Mutating a nanobody against ferredoxin:thioredoxin reductase

The target was ferredoxin:thioredoxin reductase from Alkalispirochaeta, in a sequence that may represent one domain of the protein. The site combined a helical surface with neighbouring loops. Nothing was tested in an assay, and all structures and effects on binding were model predictions.

Target sequence: MKKRSLEETRRFIEQAARHYGWVPVQDQEFHDQIARGLTENVNRYGYYLCPCRDGEGLRQEDRDIICPCRYAAPDIDDHGQCFCGLFLSPGKAREGSPVSQIPERRPQNY

Starting nanobody: EVQLVESGGGVVQPGGSLRLSCVASRIDVSTRFMAWYRQTPGNQRDWLATITPGGITIYADSVKGRFTVSRDNAKNTVYLQMNSLRPEDTALYYCRDFFYGYWGQGTLVTVSS

This is the structural model for those sequences.
């Protein structure tokens, strides 16, 4: 498998945001940090594992936290941003308010 | 109140090494984007390295291969191991909790003969 570049990850982020009607975070420094994390994960695991969560490193076990994660849409609806802060609602993007820590929506295993 | 306290700075010769520490209170570093920055007088703070909640380490090109970020969750501490130091690494070094925007007070590193 060919190594993915940071530029390919940036394109992926843009395409995902366009597909779902979200806006990528506008703080370029933070955007770059998340994009680098995604790039490291896709090259290590073969998929864009969320850099904010401790995954298993197995695609089937991690499928709910492959970016954009299963929880992004409801988090964006509720908070204007996804858990990592990479994707924003259009309203939050227009306000220009900074991303913040939001509650984890992923169910914890027992 | 969240506090980040950097230490380990000092004077070192070119080619030398230092290990910086950032001890956090009232946050759990294992759940945060913890980052290292540095600043020279008259300039913006430059990002150097981040350790993500998932344990992924990310580096600016200028320090990749020379600097290593790590953490010890039991001590609630983030480290920056700096090797092969150069005079241009002279700066005030800061630890940051990215999501909350908290900064430490900084620790001074001077690289000179």
């Amino acid at each position: 498998m060919k190594k993915r570049s940071l530029e390919e990850t940036r394109r992926f982020i843009e395409q995902a945001a366009r597909h779902y009607g979200w806006v990528p975070v506008q703080d370029q420094e933070f955007h770059d940090q998340i994009a680098r994390g995604l790039t490291e994960n896709v090259n290590r695991y073969g998929y864009y594992l969320c850099p904010c969560r401790d995954g298993e490193g197995l695609r089937q076990e991690d499928r709910d936290i492959i970016c954009p994660c299963r929880y992004a849409a409801p988090d964006i609806d509720d908070h204007g941003q996804c858990f990592c802060g990479l994707f924003l609602s259009p309203g939050k993007a227009r306000e220009g308010s900074p991303v913040s820590q939001i509650p984890e929506r992923r169910p914890q295993n027992y | 109140e969240v506090q980040l306290v950097e230490s380990g700075g000092g004077v070192v010769q070119p080619g030398g090494s230092l290990r910086l520490s950032c001890v956090a209170s009232r946050i759990d570093v294992s759940t945060r984007f913890m980052a290292w920055y540095r600043q020279t007088p008259g300039n913006q703070r430059d990002w150097l390295a981040t350790i993500t909640p998932g344990g992924i380490t990310i580096y600016a090109d200028s320090v990749k291969g020379r600097f290593t970020v790590s953490r010890d969750n039991a001590k609630n501490t983030v480290y920056l191991q700096m090797n092969s130091l150069r005079p241009e690494d002279t700066a005030l070094y800061y630890c940051r909790d990215f999501f909350y925007g908290y900064w430490g007070q900084g620790t001074l590193v001077t690289v000179s003969s």

Residues were numbered sequentially along each chain, not by an antibody scheme. In the starting model, the binder's framework met the helical surface: Y37 hydrogen-bonded to target E29, and W47 lay against target Q33 and R36. F33 in CDR1 touched target I34 and C52. In CDR2, T50 hydrogen-bonded to target Q33 and T52 to the backbone of target P51, while I58 rested on target R36 and G37. In CDR3, R96 formed a salt bridge with target E29, and F98, F99 and Y100 between them covered target F30, S100 and Q101. This design served as the first reference, the best design so far against which each variant was judged.

The first mutation, I58L in CDR2, was predicted to improve binding. Leucine lay against target R36 and G37 just as isoleucine had. Binder F33 and T50 gained packing against target Q33, while binder Y37 and Y100 lost theirs against target E29 and Q101, respectively. Moving the side-chain branch may have let the binder settle better on the helix. The variant became the reference.

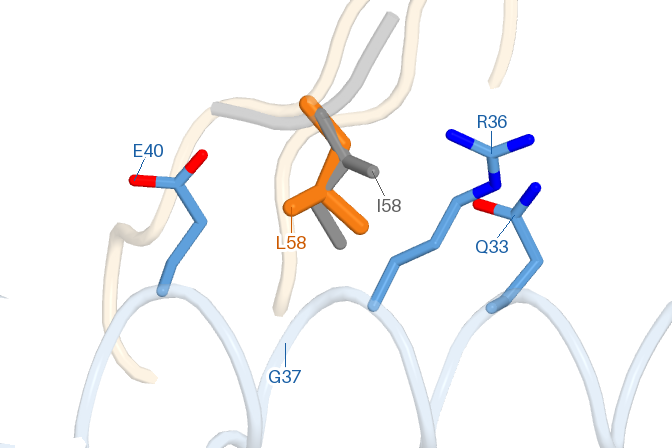
I58L beside target Q33, R36, G37 and E40, with the old side chain in gray, the new one in orange and target residues in blue. In every panel, a dashed line is a polar contact in that particular model; the text counts only contacts that most of the models share.

P53Q, also in CDR2, had a large negative predicted effect. Proline had rested against target C52, and the glutamine variant could not be placed reliably on the target. A flexible polar side chain may have been a poor substitute for a ring that restrains the backbone, but there were no dependable new contacts to check this against.

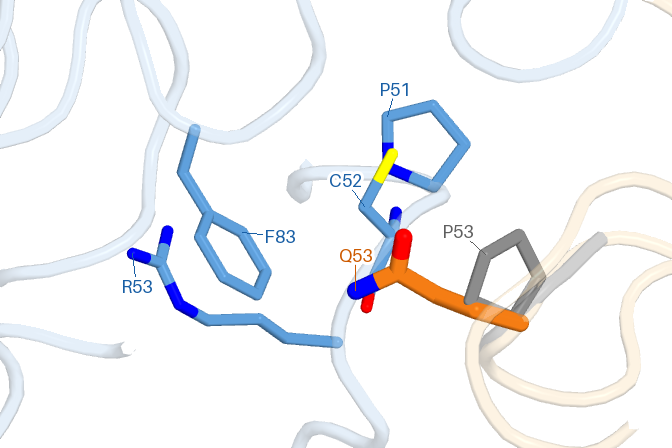
P53Q laid onto the reference pose, with target P51, C52, R53 and F83.

With I56P in CDR2, the modelled interaction got much weaker. Isoleucine had packed against target E40 and N41, whereas proline only grazed N41. Binder F33 lost target F30 and picked up P51, and binder Y37 regained its packing on target E29. Proline probably covered this patch poorly and may also have distorted the loop.

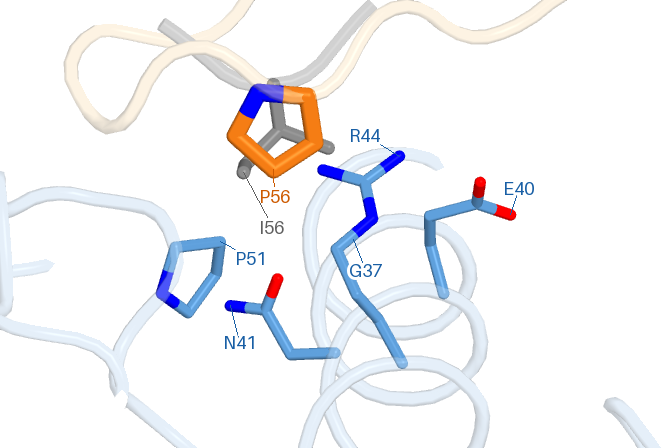
I56P among target G37, E40, N41, R44 and P51.

The P53W variant was expected to be a much weaker binder. In place of proline's contact with target C52, tryptophan reached target F83, C84, S100 and Q101, and the pose shifted. Other contacts formed along the target loop, but binder T52 lost its hydrogen bond to target P51, and binder F33 and T50 no longer packed against target Q33. The large ring seemed to find new surface at the expense of the existing fit.

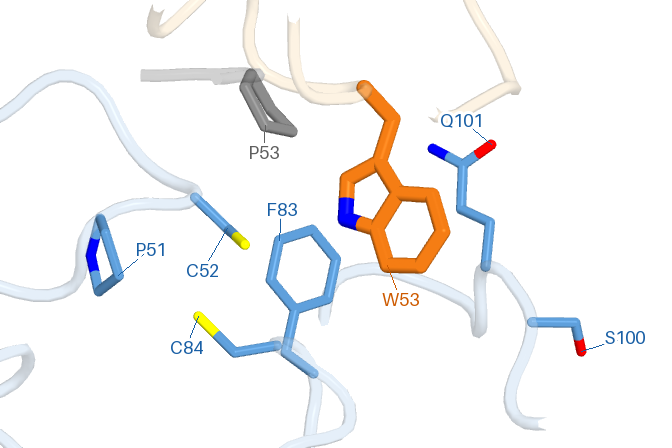
P53W with target P51, C52, F83, C84, S100 and Q101.

I56T was predicted to impair binding severely. No trustworthy pose emerged, so the fate of the contacts with target E40 and N41 was unclear. Threonine is beta-branched like isoleucine but smaller and polar, which suggested that branching alone was not enough here.

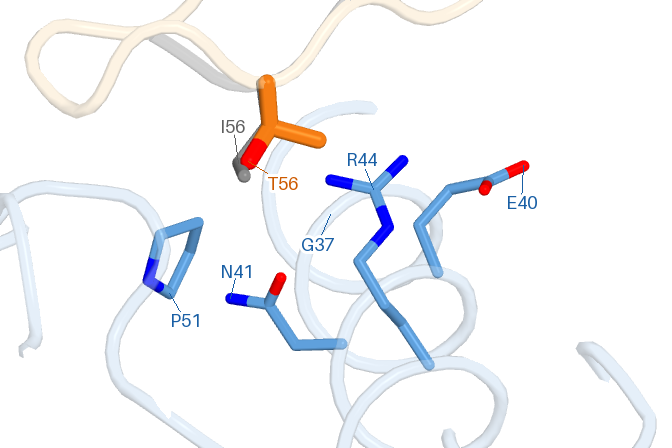
I56T superposed on the reference pose, near target E40, N41, R44 and P51.

For P53S, the predicted effect was strongly negative. Serine exchanged proline's packing on target C52 for a hydrogen bond to that residue's backbone, and binder F33 lost contact with target F30. The new bond apparently did not make up for the shape and stiffness of the ring.

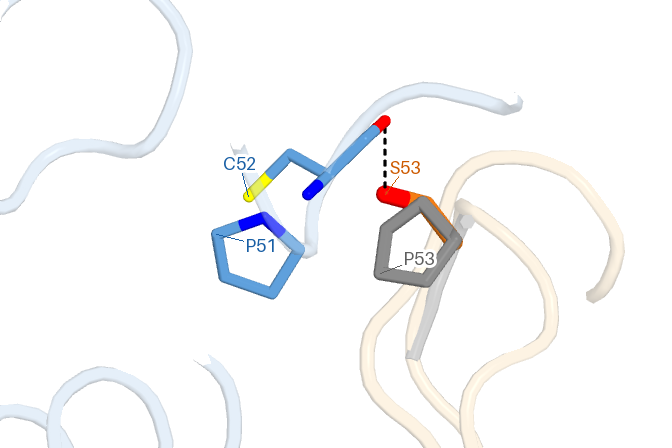
P53S next to target P51 and C52.

T52P in CDR2 made the modelled interaction much weaker. Proline touched target C52 but could not donate the hydrogen bond that threonine had made to the backbone of target P51. The backbones of binder T31 and G54 found bonds to target Q101 and C52, respectively, while binder F33 left target F30, Q33 and I34 for Q101. Losing both the threonine bond and the ring's seat on the helix was a plausible cause.

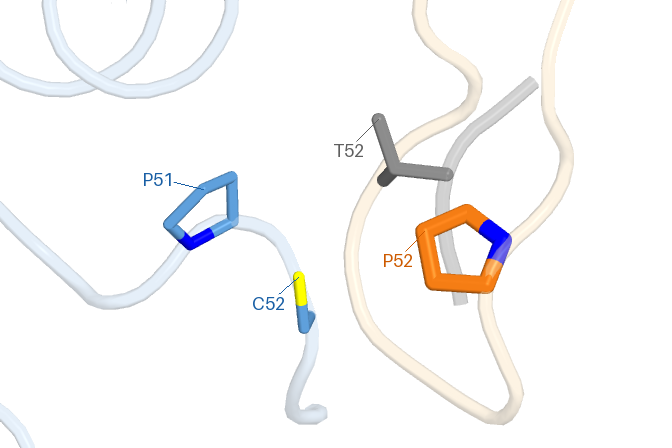
T52P alongside target P51 and C52.

T50S, earlier in the same loop, was predicted to impair binding greatly. Serine kept the hydrogen bond to target Q33 but lost the packing against it. Binder Y37 gained contacts with target E29 and Q33, whereas binder G54 lost its backbone bond to target P51 and binder I56 came away from target N41. The threonine methyl group may have helped to position the rest of CDR2.

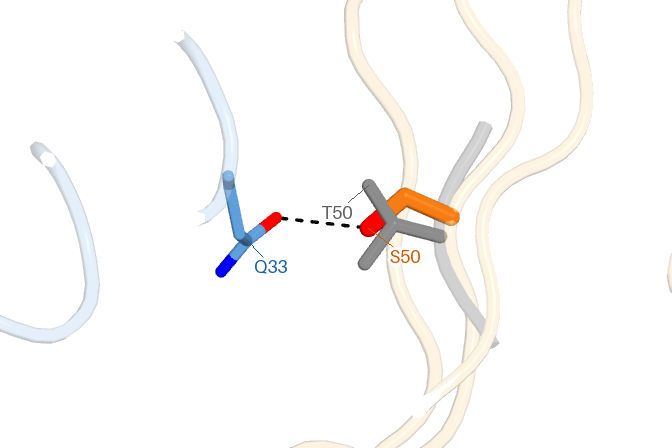
T50S and target Q33.

The I56V variant was expected to be a stronger binder. Valine kept the contact with target E40 and touched target P51 instead of N41, bridging the helix and the adjacent loop. Valine is close to threonine in size and shape, so their contrast, together with the proline result, pointed to a preference for a branched, nonpolar side chain. I56V joined I58L in the reference.

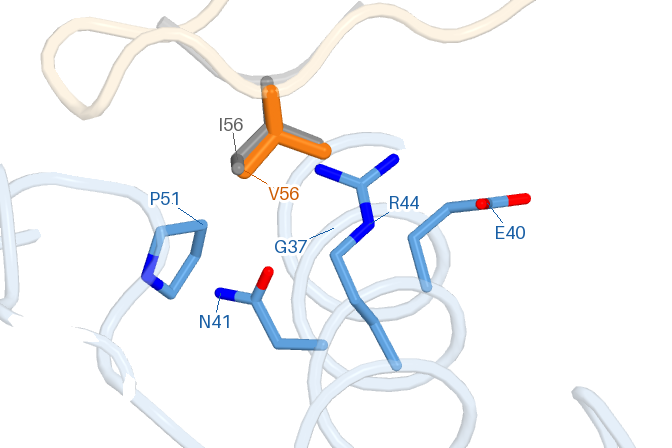
I56V with target G37, E40, N41, R44 and P51.

F33D in CDR1 had a large negative predicted effect. Phenylalanine had nestled among target F30, Q33, I34 and C52, and with aspartate no dependable complex was obtained. A short, charged side chain would probably leave this largely nonpolar patch unfilled and be costly to bury.

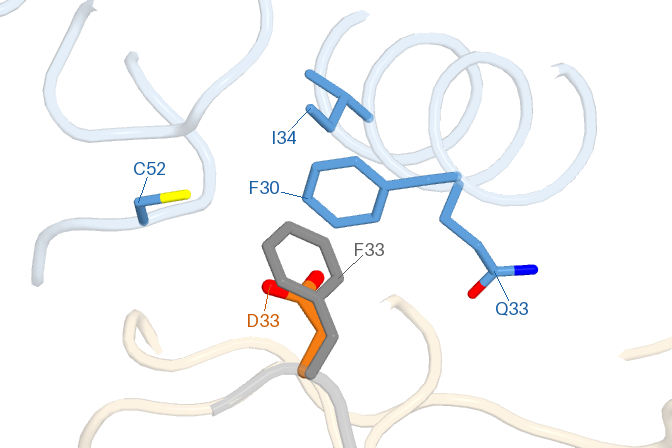
F33D laid onto the reference pose, facing target F30, Q33, I34 and C52.

With G54Y in CDR2, the modelled interaction became far weaker. Glycine had made a backbone-to-backbone hydrogen bond with target P51. Tyrosine instead bonded to the backbones of target F83 and I102 and lay against target F83 and Q101. The binder moved, gaining among other contacts a salt bridge from its K64 to target E40, but binder R32 lost its bond to target Q101 and binder F33 lost target Q33 and I34. The original pose seemed to have no room for the ring.

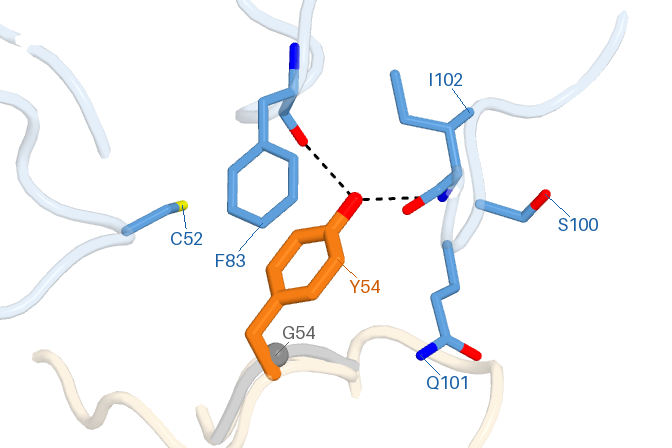
G54Y with the earlier binder laid onto the new pose, showing target C52, F83, S100, Q101 and I102.

F33L left predicted binding about unchanged. Leucine kept the contacts with target F30 and I34 and gave up those with target Q33 and C52. This suggested that nonpolar cover of F30 and I34 was the main contribution of the position. The reference retained phenylalanine.

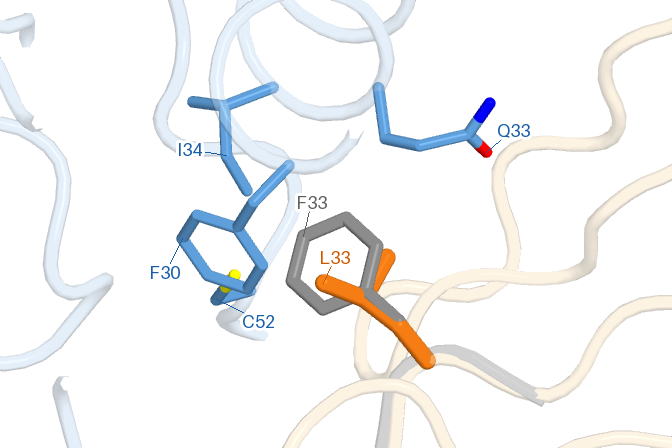
F33L against target F30, Q33, I34 and C52.

G54D was predicted to impair binding severely. Where glycine had bonded to the backbone of target P51, the aspartate variant gave no pose reliable enough to interpret. Added bulk or charge so close to the target backbone was a possible explanation.

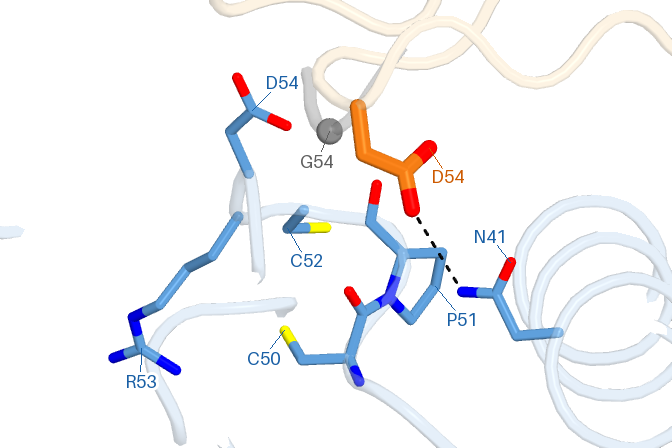
G54D near target N41 and the target loop from C50 to D54.

The G54A variant was expected to be a far weaker binder. Its placement was also uncertain, so the backbone bond to target P51 could not be assessed. Since alanine adds only a methyl group, charge could not be the whole problem at this position. The loop may have needed the close approach or unusual backbone angles that glycine allows.

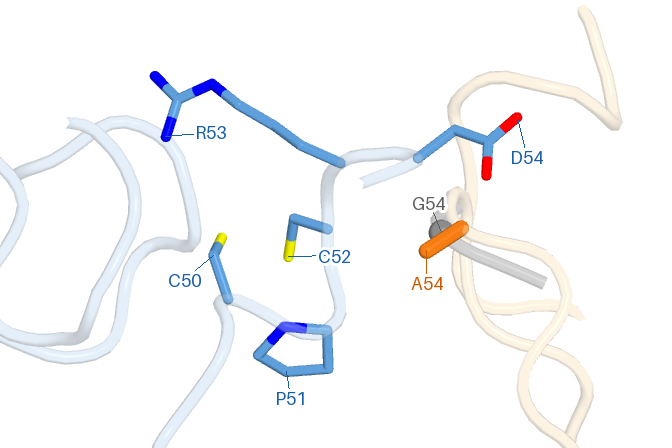
G54A superposed on the reference pose, with target C50, P51, C52, R53 and D54.

P53S was tried again, now in the presence of I56V, and the modelled interaction got much weaker. Serine both touched target C52 and bonded to its backbone, but the pose shifted. Binder F33 traded target F30 for P51, and binder T50 and T52 lost their packing on target Q33 and P51, respectively. Contact with C52 was evidently insufficient, which supported a role for proline in shaping the loop.

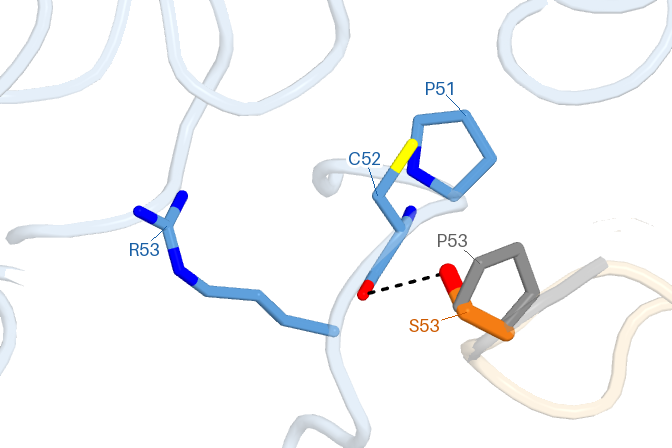
P53S beside target P51, C52 and R53.

For R32D in CDR1, the predicted effect was positive. Arginine had hydrogen-bonded to target Q101, which aspartate only brushed. However, the backbone of binder T31 gained a hydrogen bond to that glutamine, as did binder Y100. The benefit may therefore have been indirect, with removal of the long side chain letting other residues engage Q101. Whether the negative charge itself mattered was not established. R32D was carried forward with I56V and I58L.

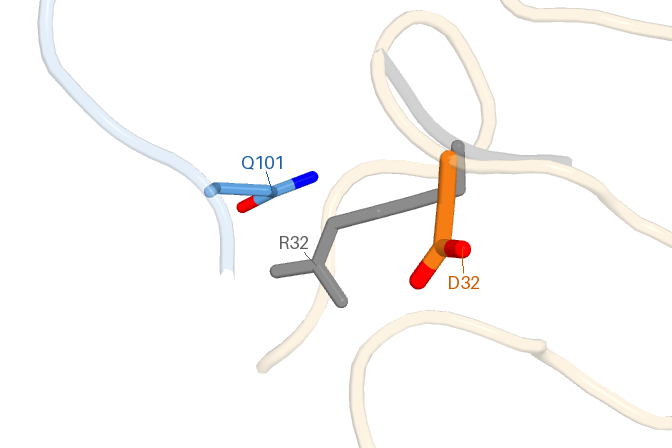
R32D and target Q101.

F33Q was predicted to impair binding greatly. The new glutamine made only glancing contact with target Q33, I34 and C52 and no longer reached target F30. The binder's framework also loosened, as Y37 lost its packing on target E29 and W47 on target Q33. Taken with aspartate and leucine, this implied that the patch needed a hydrophobic partner, and that being uncharged was not enough.

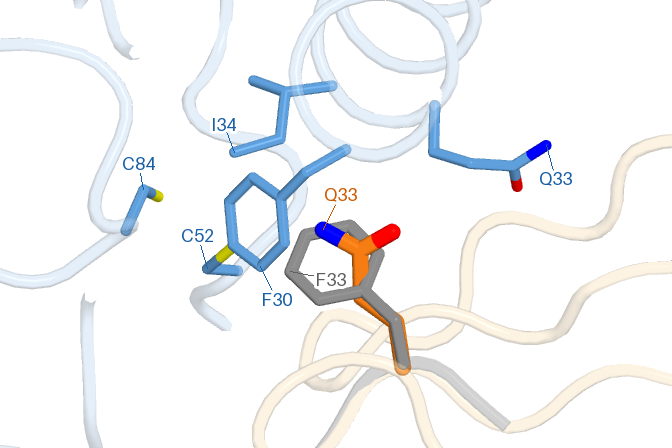
F33Q among target F30, Q33, I34, C52 and C84.

G54N had a strongly negative predicted effect. In place of glycine's backbone bond, asparagine hydrogen-bonded to the backbones of target P51 and R53 and lay along target P51, C52 and R53. Meanwhile, binder T52 and V56 both lost their packing on P51. The side chain appeared to displace its neighbours, consistent with the poor predictions for every replacement of this glycine.

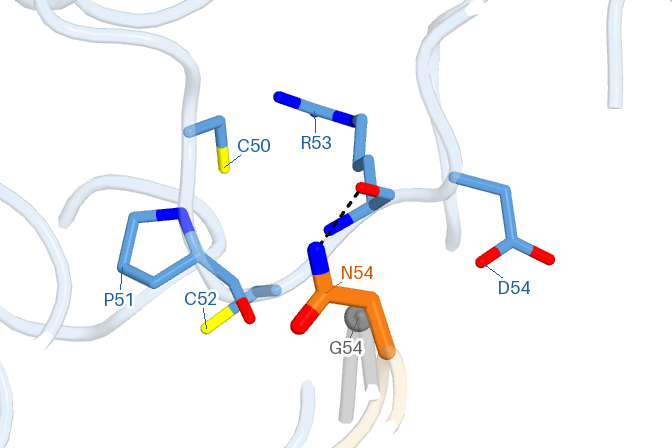
G54N along target C50, P51, C52, R53 and D54.

F33L, repeated in the reference that carried R32D, was predicted to be roughly neutral. As before, leucine held on to target F30 and I34 without phenylalanine's contacts to target Q33 and C52, suggesting that an aromatic ring was dispensable. The mutation was not kept.

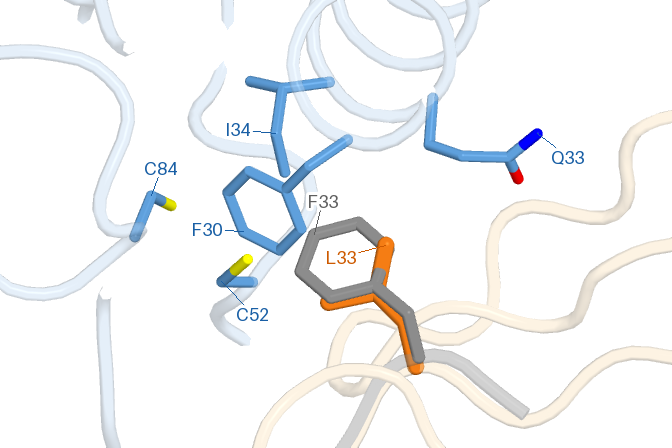
F33L with target F30, Q33, I34, C52 and C84.

The best design overall carried R32D, I56V and I58L. It was expected to be a much stronger binder than the starting nanobody, and its interface was modelled with confidence.

Final sequence: EVQLVESGGGVVQPGGSLRLSCVASRIDVSTDFMAWYRQTPGNQRDWLATITPGGVTLYADSVKGRFTVSRDNAKNTVYLQMNSLRPEDTALYYCRDFFYGYWGQGTLVTVSS

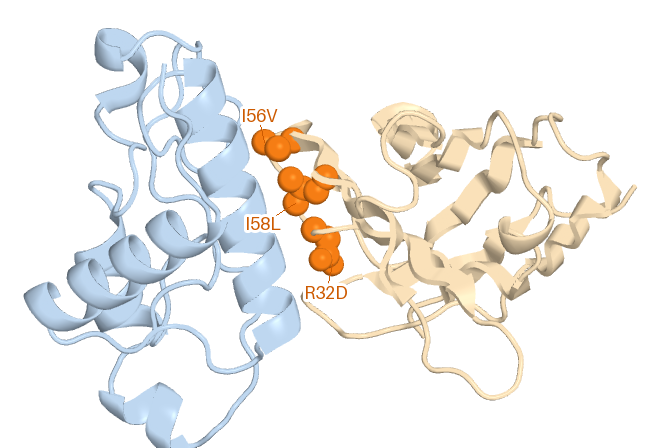
The whole final complex, with the target in pale blue, the binder in pale orange and the side chains changed by R32D, I56V and I58L as orange spheres.

Taken together, the predictions favored a closely fitted CDR2 against the target loop at P51 and C52. On the binder, this meant T52 to bond to the target backbone, P53 to rest on C52 and probably hold the turn, and G54 to allow a backbone-to-backbone bond. Binder T50 supplied both a hydrogen bond and packing at target Q33, and serine did not replace it. Along the helix, the predictions favored hydrophobic binder side chains: phenylalanine or leucine at position 33 over target F30 and I34, valine ahead of isoleucine at 56 between target E40 and P51, and leucine ahead of isoleucine at 58 over target R36, G37 and E40. At binder position 32, aspartate was preferred to arginine, with binder T31 and Y100 bonding to target Q101.

The final model also used binder Y37 and R96 at target E29, binder W47 at target Q33 and R36, and binder F98 and F99 around target F30, although none of these was varied. The predictions argued against polar or charged residues at binder position 33, threonine or proline at 56, proline at 52, and every tested replacement of P53 or G54. New hydrogen bonds or a larger side chain brought no predicted benefit when they disturbed the fit of CDR2 or drew binder F33 off the helix.